The target is the bacterial large ribosomal subunit protein uL23.

Target sequence: MDLDQVIIKPVITEKSTLIRDKQNKYVFIVDKKADKISIYKAIKNMFNVSPLKINVINVGGKLKRVRYKYGFTSSFKKAVITLKKGDKIAIFEGV

Starting nanobody, numbered sequentially along the chain: QVQLQESGGGLVQAGGSLRLSCAASGRTSSINAMAWFRQTPGKEREFVAAILWKIDFALYADSVKGRLTISRGNAKNTVSLQMNVLKPDDTAVYYCAAQSSDLRPDELYWGQGTQVTVSS

Folding the sequences together gives this model.
Amino acid sequence: MDLDQVIIKPVITEKSTLIRDKQNKYVFIVDKKADKISIYKAIKNMFNVSPLKINVINVGGKLKRVRYKYGFTSSFKKAVITLKKGDKIAIFEGV
Amino acid sequence: QVQLQESGGGLVQAGGSLRLSCAASGRTSSINAMAWFRQTPGKEREFVAAILWKIDFALYADSVKGRLTISRGNAKNTVSLQMNVLKPDDTAVYYCAAQSSDLRPDELYWGQGTQVTVSS
């Protein structure tokens, strides 16, 4: 998997902002096939940080009917990235 | 080393629109994100919007969400800020910033700023 395809988007919510401010944790949606090693490399490549800890949460899709056909809601993988005290990603800390 | 140059500032009436642009030059291959901040006299710089370069994902401050849009510009290594439904409170100097892998992750490159004035 190309490292540029691992990180899909940051999660920016009131809750995720609180854990960033209080616990220096950053939350991302990542590719469903990504493992902790590829997530580590992608974060390091994108933000030039070395995470202390990566927690991965798998969120499954649900079967839903939309109009006249069936489909799944998106399944996705969350990564919670913990950084050392003093390590910050400036683009997020300006929010 | 990255140099940033803002343009597009000016005077506009409340409810009006402006489009700011920022061009990056120098070692631009190391840029991972670009952003807009703003500052009024006597206050700290305030985040407005950012775009994560590789994934083309935009972030916004709550105060500007829905009114301001950051996007990649047509020219290489350029970002723009489309500013709609402007309010007098949007009056500030707007600074372009860049996150780069040749800096510490807590550091940014900064432009010189462009003045935006919104009259009632």
């Amino acid at each position: 998997m190309d490292l540029d395809q691992v990180i899909i988007k940051p999660v920016i919510t009131e809750k995720s902002t609180l854990i960033r401010d209080k616990q220096n944790k950053y939350v991302f949606i990542v590719d469903k096939k990504a493992d902790k090693i590829s997530i580590y490399k992608a974060i390091k490549n994108m933000f030039n940080v070395s995470p202390l800890k990566i927690n991965v949460i798998n969120v499954g899709g649900k079967l839903k009917r939309v109009r006249y056909k069936y489909g799944f809601t998106s399944s996705f993988k969350k990564a919670v990235i913990t950084l050392k005290k003093g390590d910050k990603i400036a683009i997020f800390e300006g929010v | 080393q990255v140099q940033l140059q803002e343009s597009g500032g000016g005077l506009v009436q409340a409810g009006g629109s402006l489009r700011l642009s920022c061009a990056a030059s120098g070692r631009t291959s190391s840029i991972n994100a670009m952003a807009w901040f703003r500052q009024t006299p006597g206050k700290e710089r305030e985040f407005v919007a950012a775009i994560l370069w590789k994934i083309d994902f935009a972030l916004y401050a709550d105060s500007v969400k829905g009114r301001l849009t950051i996007s990649r510009g047509n020219a290489k290594n350029t970002v723009s800020l489309q500013m709609n439904v402007l309010k007098p409170d949007d009056t500030a100097v707007y600074y372009c910033a860049a996150q780069s892998s040749d800096l510490r992750p807590d550091e940014l490159y900064w432009g010189q700023g462009t003045q935006v004035t919104v009259s009632s």

All structures and binding effects described here, however plausible, are computed and have not been measured.

## Variant 1: A33P+A35I

In CDR1 of the binder, A33 rests against target I91, and A35 only grazes the same residue. Relative to the starting design, the predicted affinity of A33P+A35I is far lower. No reliable complex is obtained, so the new contacts are unknown. Proline may distort the backbone, or isoleucine may crowd I91, but the two effects cannot be separated.

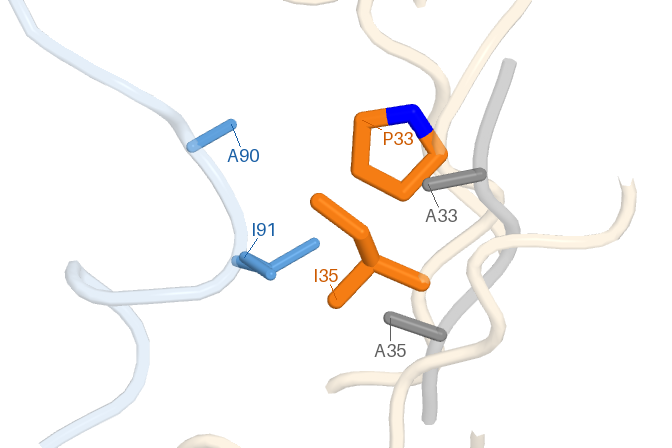
A33P+A35I near target A90 and I91, with old side chains in gray, new ones in orange and target residues in blue. Dashes in these pictures mark polar contacts in a single prediction; only those that persist from model to model count as bonds in the text.

## Variant 2: I55Y

I55, in CDR2, makes only glancing contact with target I7, I8, K9, P10 and M46. In the prediction, I55Y seems to hurt binding severely. The binder no longer adopts a dependable pose. A residue that lightly touches so many neighbors may sit in a confined space, with too little room for an aromatic ring.

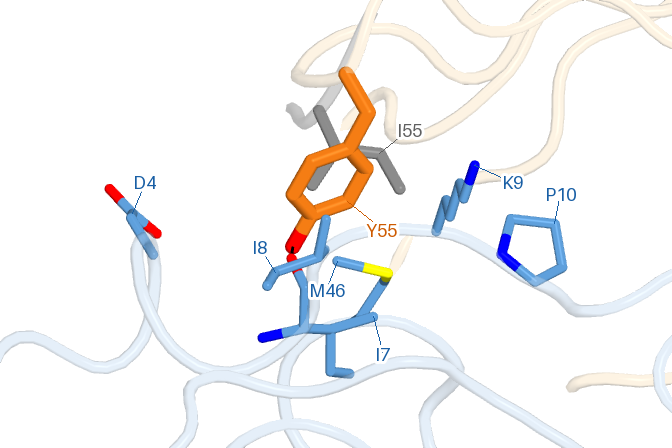
I55Y beside target D4, I7, I8, K9, P10 and M46.

## Variant 3: I55V+F57L

This variant shortens the loosely fitting I55 and also replaces F57, the CDR2 residue that lies against target K9 and P10. With I55V+F57L, the modelled association with the target deteriorates sharply, and the binder cannot be placed with confidence. Both mutations remove hydrophobic surface, and one removes a ring well suited to lying on proline, although this pair alone cannot show which loss matters.

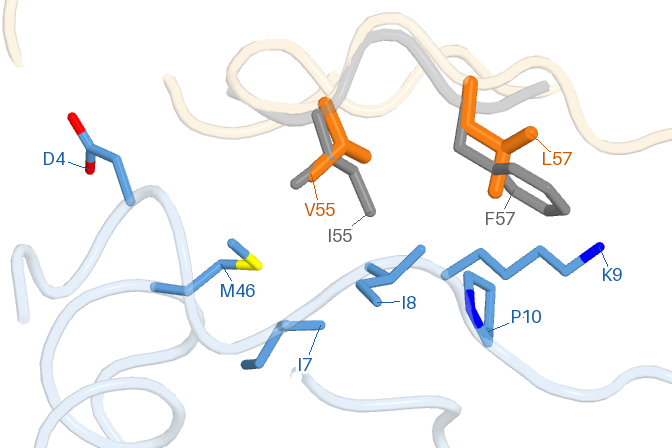
I55V+F57L with target D4, I7 to P10 and M46.

## Variant 4: I55L

Here I55, with its faint contacts to target I7 through P10 and M46, is exchanged for its isomer. With I55L, the predicted affinity stays about where it was, and the starting design remains the current lead. Leucine fits more closely against target I7, I8 and M46 without evident benefit. The site appears to accept an aliphatic side chain of this size with either branching pattern.

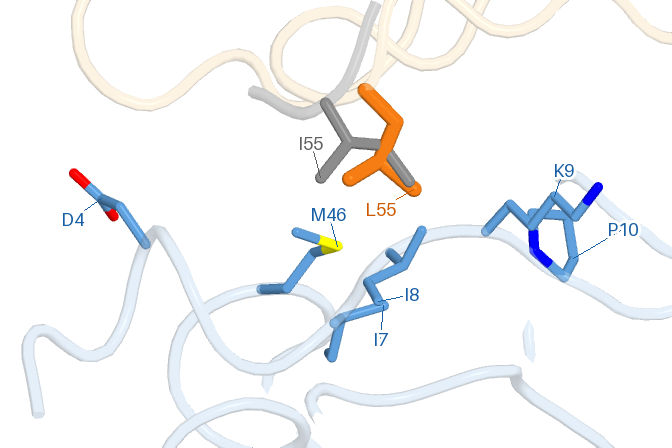
I55L among target D4, I7 to P10 and M46.

## Variant 5: D106I

D106, in CDR3, forms a main-chain hydrogen bond with the main chain of target K88. Predicted binding by the D106I variant resembles that of the current lead, and the mutation is not kept. Isoleucine preserves the bond and adds side-chain contact with K88. Because the bond involves only backbone atoms, it can plausibly survive even this exchange of an acid for a hydrocarbon.

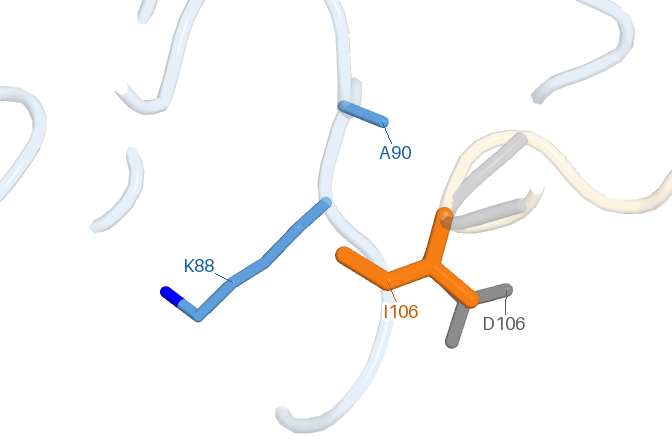
D106I next to target K88 and A90.

## Variant 6: N32Y+S101I

N32, in CDR1, touches target M46 and hydrogen-bonds to its backbone, while S101, in CDR3, bonds through its own backbone to target N48. Against the current lead, the computed affinity of N32Y+S101I is lower.

Y32 lies on target M46 and F47, and its hydrogen bond now goes to the F47 backbone. I101 retains the bond to N48. Elsewhere, binder Q99 gains contact with target A90 and a bond to the backbone of target I91, but binder D106 loses its bond to target K88. The larger side chains may displace CDR3, though neither can be blamed individually.

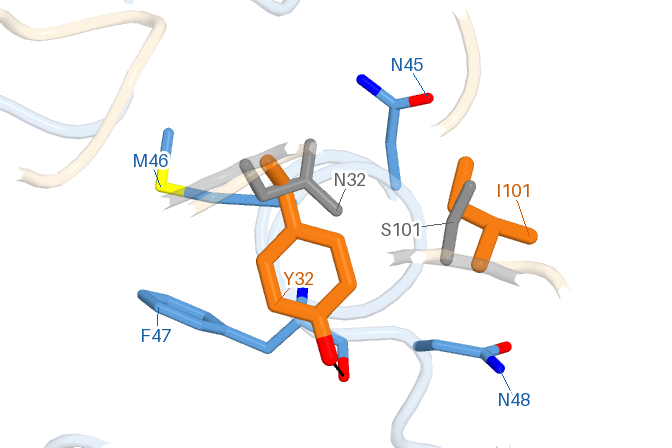
N32Y+S101I alongside target N45, M46, F47 and N48.

## Variant 7: P105S

P105, in CDR3, sits against target N48 and V49 and shares a backbone hydrogen bond with target A90. According to the prediction, P105S seems to help binding, and this variant becomes the current lead.

Serine keeps the V49 contact and the A90 bond, gives up the N48 contact, and adds a hydrogen bond to the backbone of target K88. That bond is one possible explanation, but removal of the rigid proline ring may itself let the loop settle more comfortably against the target.

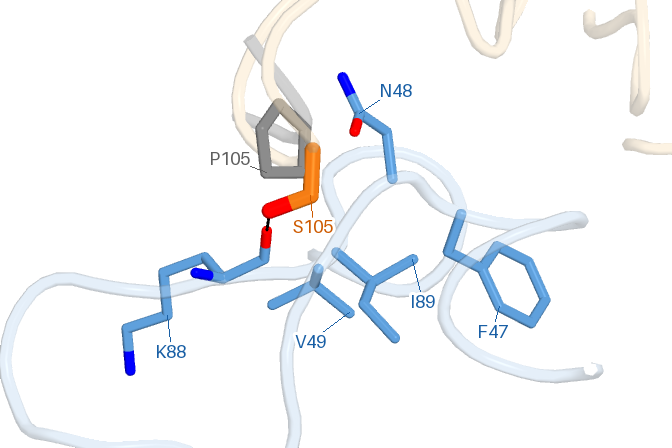
P105S with target F47, N48, V49, K88 and I89.

## Variant 8: I55Q+F57W

In the current lead, binder I55 contacts target I7, and F57 covers target K9 and P10. With I55Q+F57W, the predicted association weakens. Q55 contacts target I8 instead, W57 remains on K9 and P10, and binder K54 presses against target D4. A polar amide may suit the hydrophobic surroundings of position 55 poorly, or tryptophan may be too large, but the contacts do not decide between them.

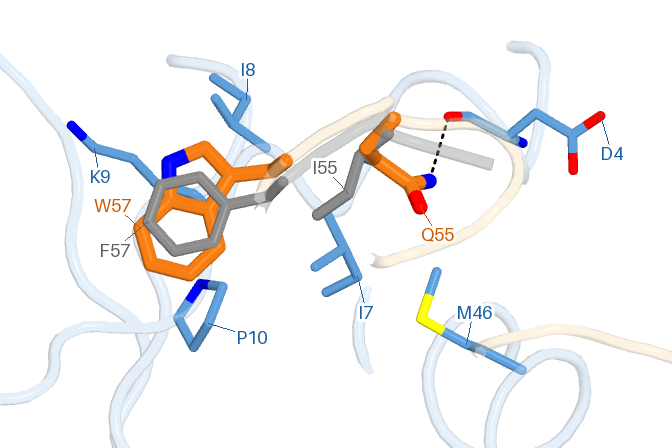
I55Q+F57W near target D4, I7 to P10 and M46.

## Variant 9: L59F

L59, in CDR2, lies against target I12 and F92. With L59F, the expected affinity rises, and the mutation joins P105S in the current lead. Phenylalanine keeps both contacts and also reaches target I91 and V95. These residues form a broad nonpolar patch, which a flat aromatic ring probably covers more completely than leucine can.

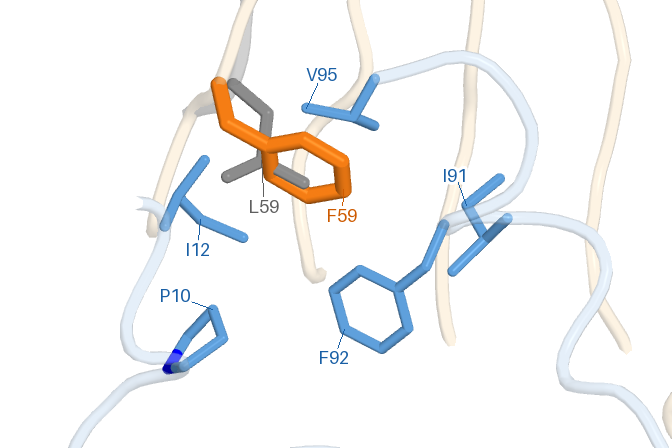
L59F with target P10, I12, I91, F92 and V95.

## Variant 10: A33S

This mutation adds a hydroxyl to binder A33, whose methyl group touches target I91. Modelled binding by the A33S variant is much like that of the current lead, so alanine stays. Serine makes the same contact and finds no hydrogen-bond partner on the target. A small side chain seems sufficient here, even if somewhat polar.

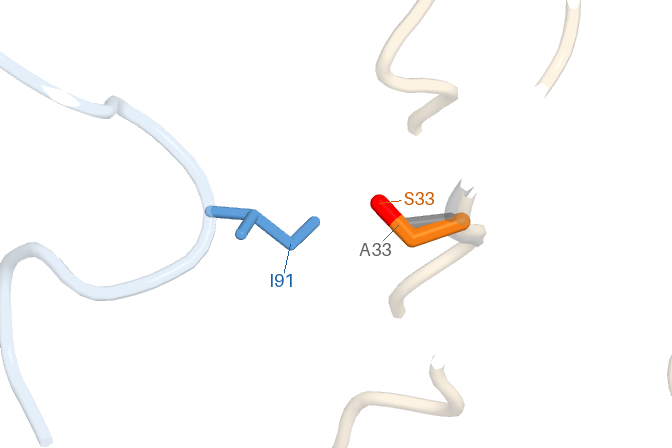
A33S opposite target I91.

## Variant 11: F57Y

Binder F57, still lying on target K9 and P10, is changed to tyrosine. The predicted affinity of F57Y is similar to that of the current lead, which is retained. Y57 covers the same residues, and binder I55 gains contact with target I7. The shared ring presumably supplies the packing, while the hydroxyl adds no bond to the target.

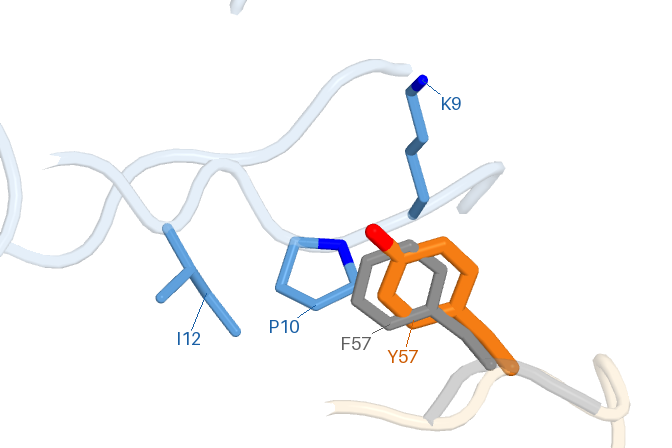
F57Y beside target K9, P10 and I12.

## Variant 12: K54R

K54, in CDR2, forms a salt bridge with target D4. K54R seems not to matter for predicted binding and is not adopted. Arginine maintains the salt bridge and adds a hydrogen bond to target N45. Either positive side chain can apparently serve D4, and the extra bond may do little more than replace one to water.

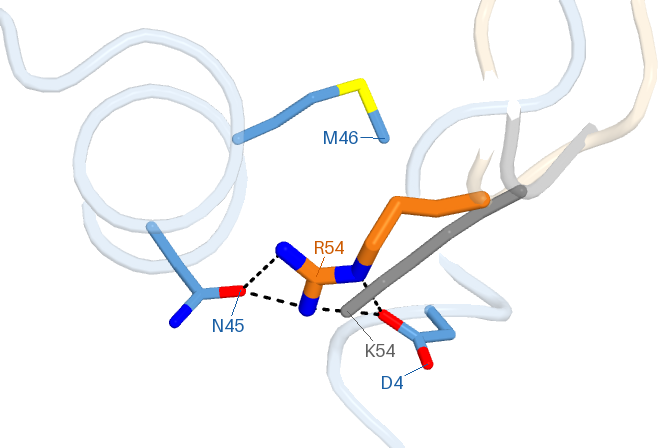
K54R near target D4, N45 and M46.

## Variant 13: F57L

The binder's F57 ring, which rests on target K9 and P10, is now replaced by leucine with no accompanying change. With F57L, the computed association deteriorates greatly. Leucine merely brushes target I8 and K9 and has left P10, while binder S101 loses its backbone bond to target N48.

Since tyrosine is tolerated, the position seems to need an aromatic face, and losing it appears to disturb the pose as far away as CDR3. This mutation could also account for the outcome of I55V+F57L, leaving the effect of valine unresolved.

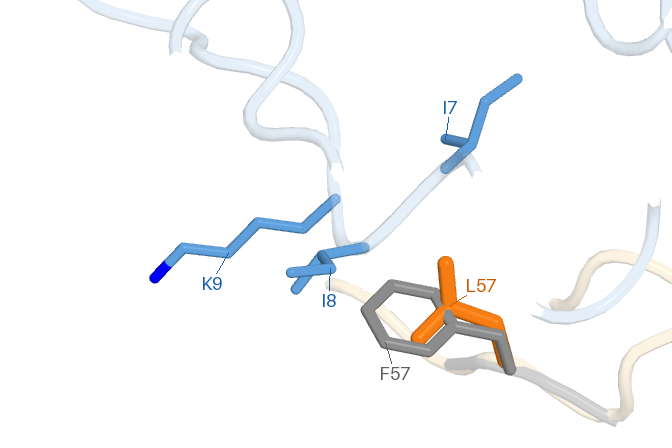
F57L with target I7, I8 and K9, with the old binder superimposed on the new pose.

## Variant 14: M34F+S101L

M34, in CDR1, scarcely reaches target I91, and binder S101 holds target N48 through a backbone hydrogen bond. With M34F+S101L, the predicted affinity rises, and both mutations enter the current lead.

F34 remains in marginal contact with I91, whereas L101 keeps the bond to N48 and now also packs against that residue. This added contact is the visible gain, but phenylalanine could act indirectly by supporting CDR1 from within the nanobody. Neither mutation is tested alone, so the credit belongs to the pair.

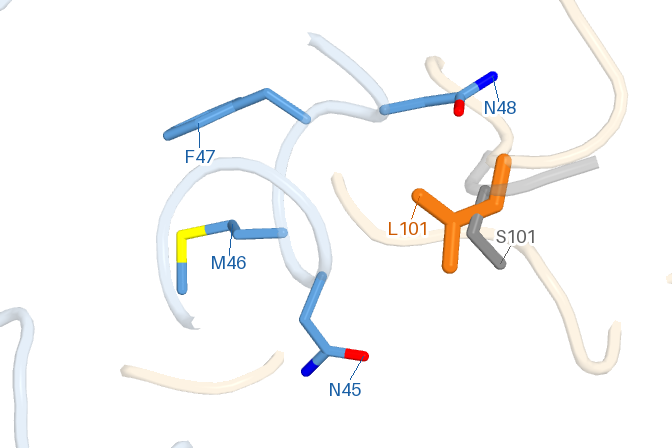
The S101L mutation with target N45, M46, F47 and N48.

## Variant 15: K54R

Binder K54 still pairs with target D4, and arginine is tried in the updated background. Predicted binding by this K54R variant is comparable to that of the current lead, so lysine remains. The salt bridge persists, this time without the bond to target N45. The similar result with and without that bond suggests that it contributes little.

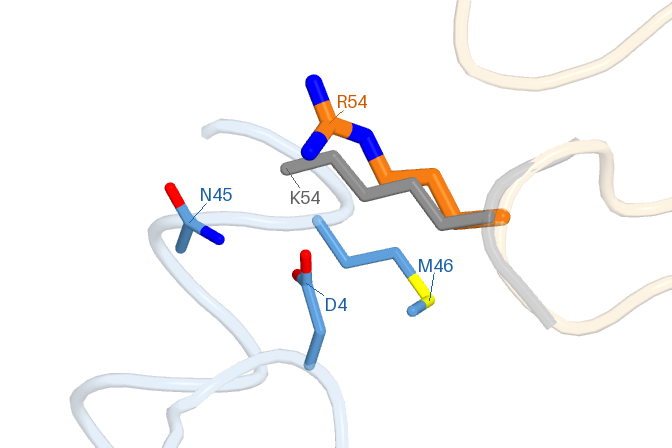
K54R in the updated background, with target D4, N45 and M46.

## Variant 16: N32L

Binder N32 hydrogen-bonds to the backbone of target M46. Compared with the current lead, the modelled affinity of N32L is lower. Leucine packs against target M46 and F47 but cannot make the bond, and a new one from binder Q99 to the target F47 backbone does not compensate. The site probably favors a compact polar group that satisfies the M46 backbone, consistent with the loss of that same bond in N32Y+S101I.

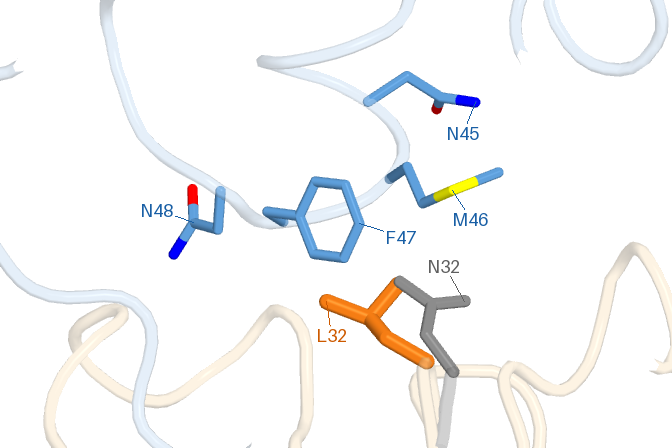
N32L beside target N45, M46, F47 and N48.

## Variant 17: A33L+S105M

Binder A33 touches target I91, while binder S105 contacts target V49 and bonds to the backbones of target K88 and A90. In the prediction, A33L+S105M seems to hurt binding badly, and no credible pose emerges. Both mutations put bulk where small residues sit close to the target, so crowding is a reasonable inference, though it could arise at either site.

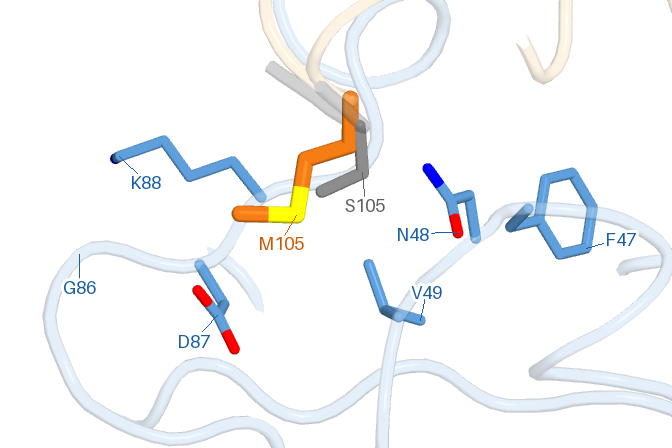
The S105M mutation with target F47, N48, V49, G86, D87 and K88.

## Variant 18: F57Y

Tyrosine is tested again in place of binder F57, which continues to cover target K9 and P10. With F57Y, the predicted association seems to hold, and the current lead is unchanged. Y57 reproduces both contacts, strengthening the inference that the ring matters and the hydroxyl is incidental.

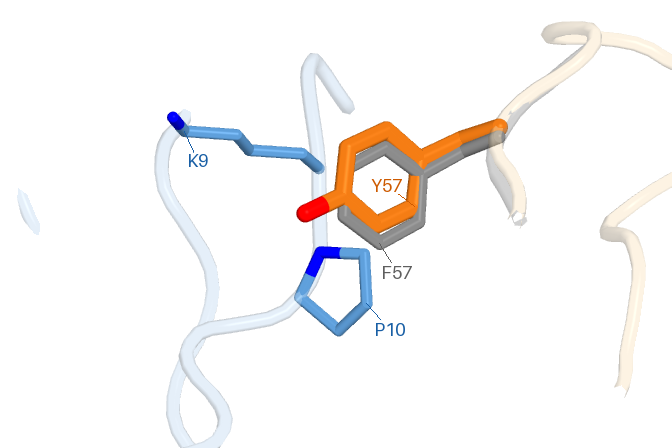
F57Y in the updated background, with target K9 and P10.

## Variant 19: S105G

This mutation removes the side chain of binder S105, a residue that touches target V49 and bonds to the backbones of target K88 and A90. With S105G, the computed affinity stays roughly level, and serine is kept.

Glycine retains only the backbone bond to A90, while binder A35 gains contact with target I91. The K88 bond and V49 contact therefore appear dispensable. The earlier benefit of P105S more likely comes from replacing proline with a small, less constrained residue.

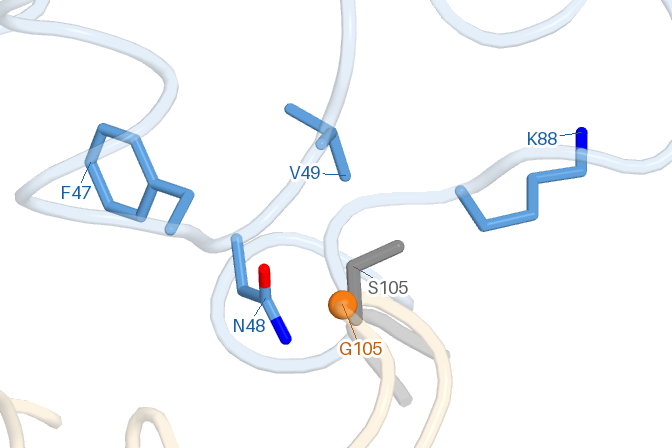
S105G near target F47, N48, V49 and K88.

## The final design and the preferences of uL23

The best design overall carries M34F+L59F+S101L+P105S. It has a confidently modelled interface and is predicted to bind far better than the starting nanobody.

Final sequence: QVQLQESGGGLVQAGGSLRLSCAASGRTSSINAFAWFRQTPGKEREFVAAILWKIDFAFYADSVKGRLTISRGNAKNTVSLQMNVLKPDDTAVYYCAAQSLDLRSDELYWGQGTQVTVSS

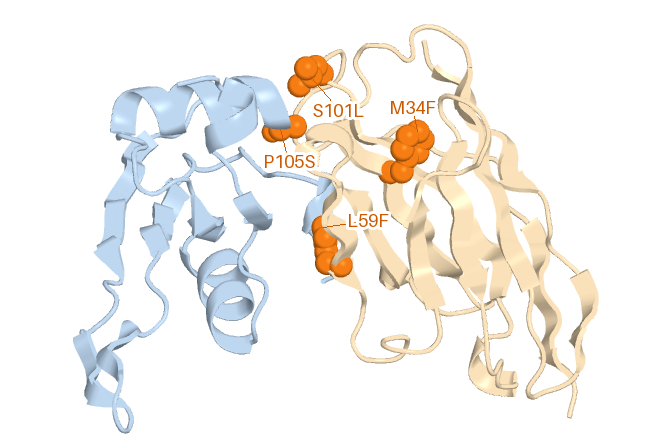
The whole final complex, with the target in pale blue, the binder in pale orange and side chains that differ from the start as orange spheres.

The predictions favor a binder that covers the target's nonpolar surface with aromatic rings at two CDR2 positions. Position 57 needs phenylalanine or tyrosine over target K9 and P10, and position 59 does better with phenylalanine than leucine against target I12, F92 and V95. Between the loops, position 33 suits alanine or serine beside target I91. Binder F47, A50, L52, Q99 and L108 extend the packing, although none is varied.

Among the polar contacts, the predictions favor asparagine at position 32 for the target M46 backbone and accept lysine or arginine at 54 opposite target D4. CDR3 attaches largely through its main chain, with binder residues 101 and 103 bonding to target N48, 105 to target A90 and 106 to target K88. Position 105 prefers serine or glycine to proline, 106 tolerates aspartate or isoleucine, and leucine at 101 is favored together with phenylalanine at 34.

The predictions argue against leucine at 57 or 32 and against tyrosine at 55, where isoleucine or leucine fits. They also warrant caution with bulky or rigid residues at 33, 35 and 105, although those substitutions are tested only in pairs.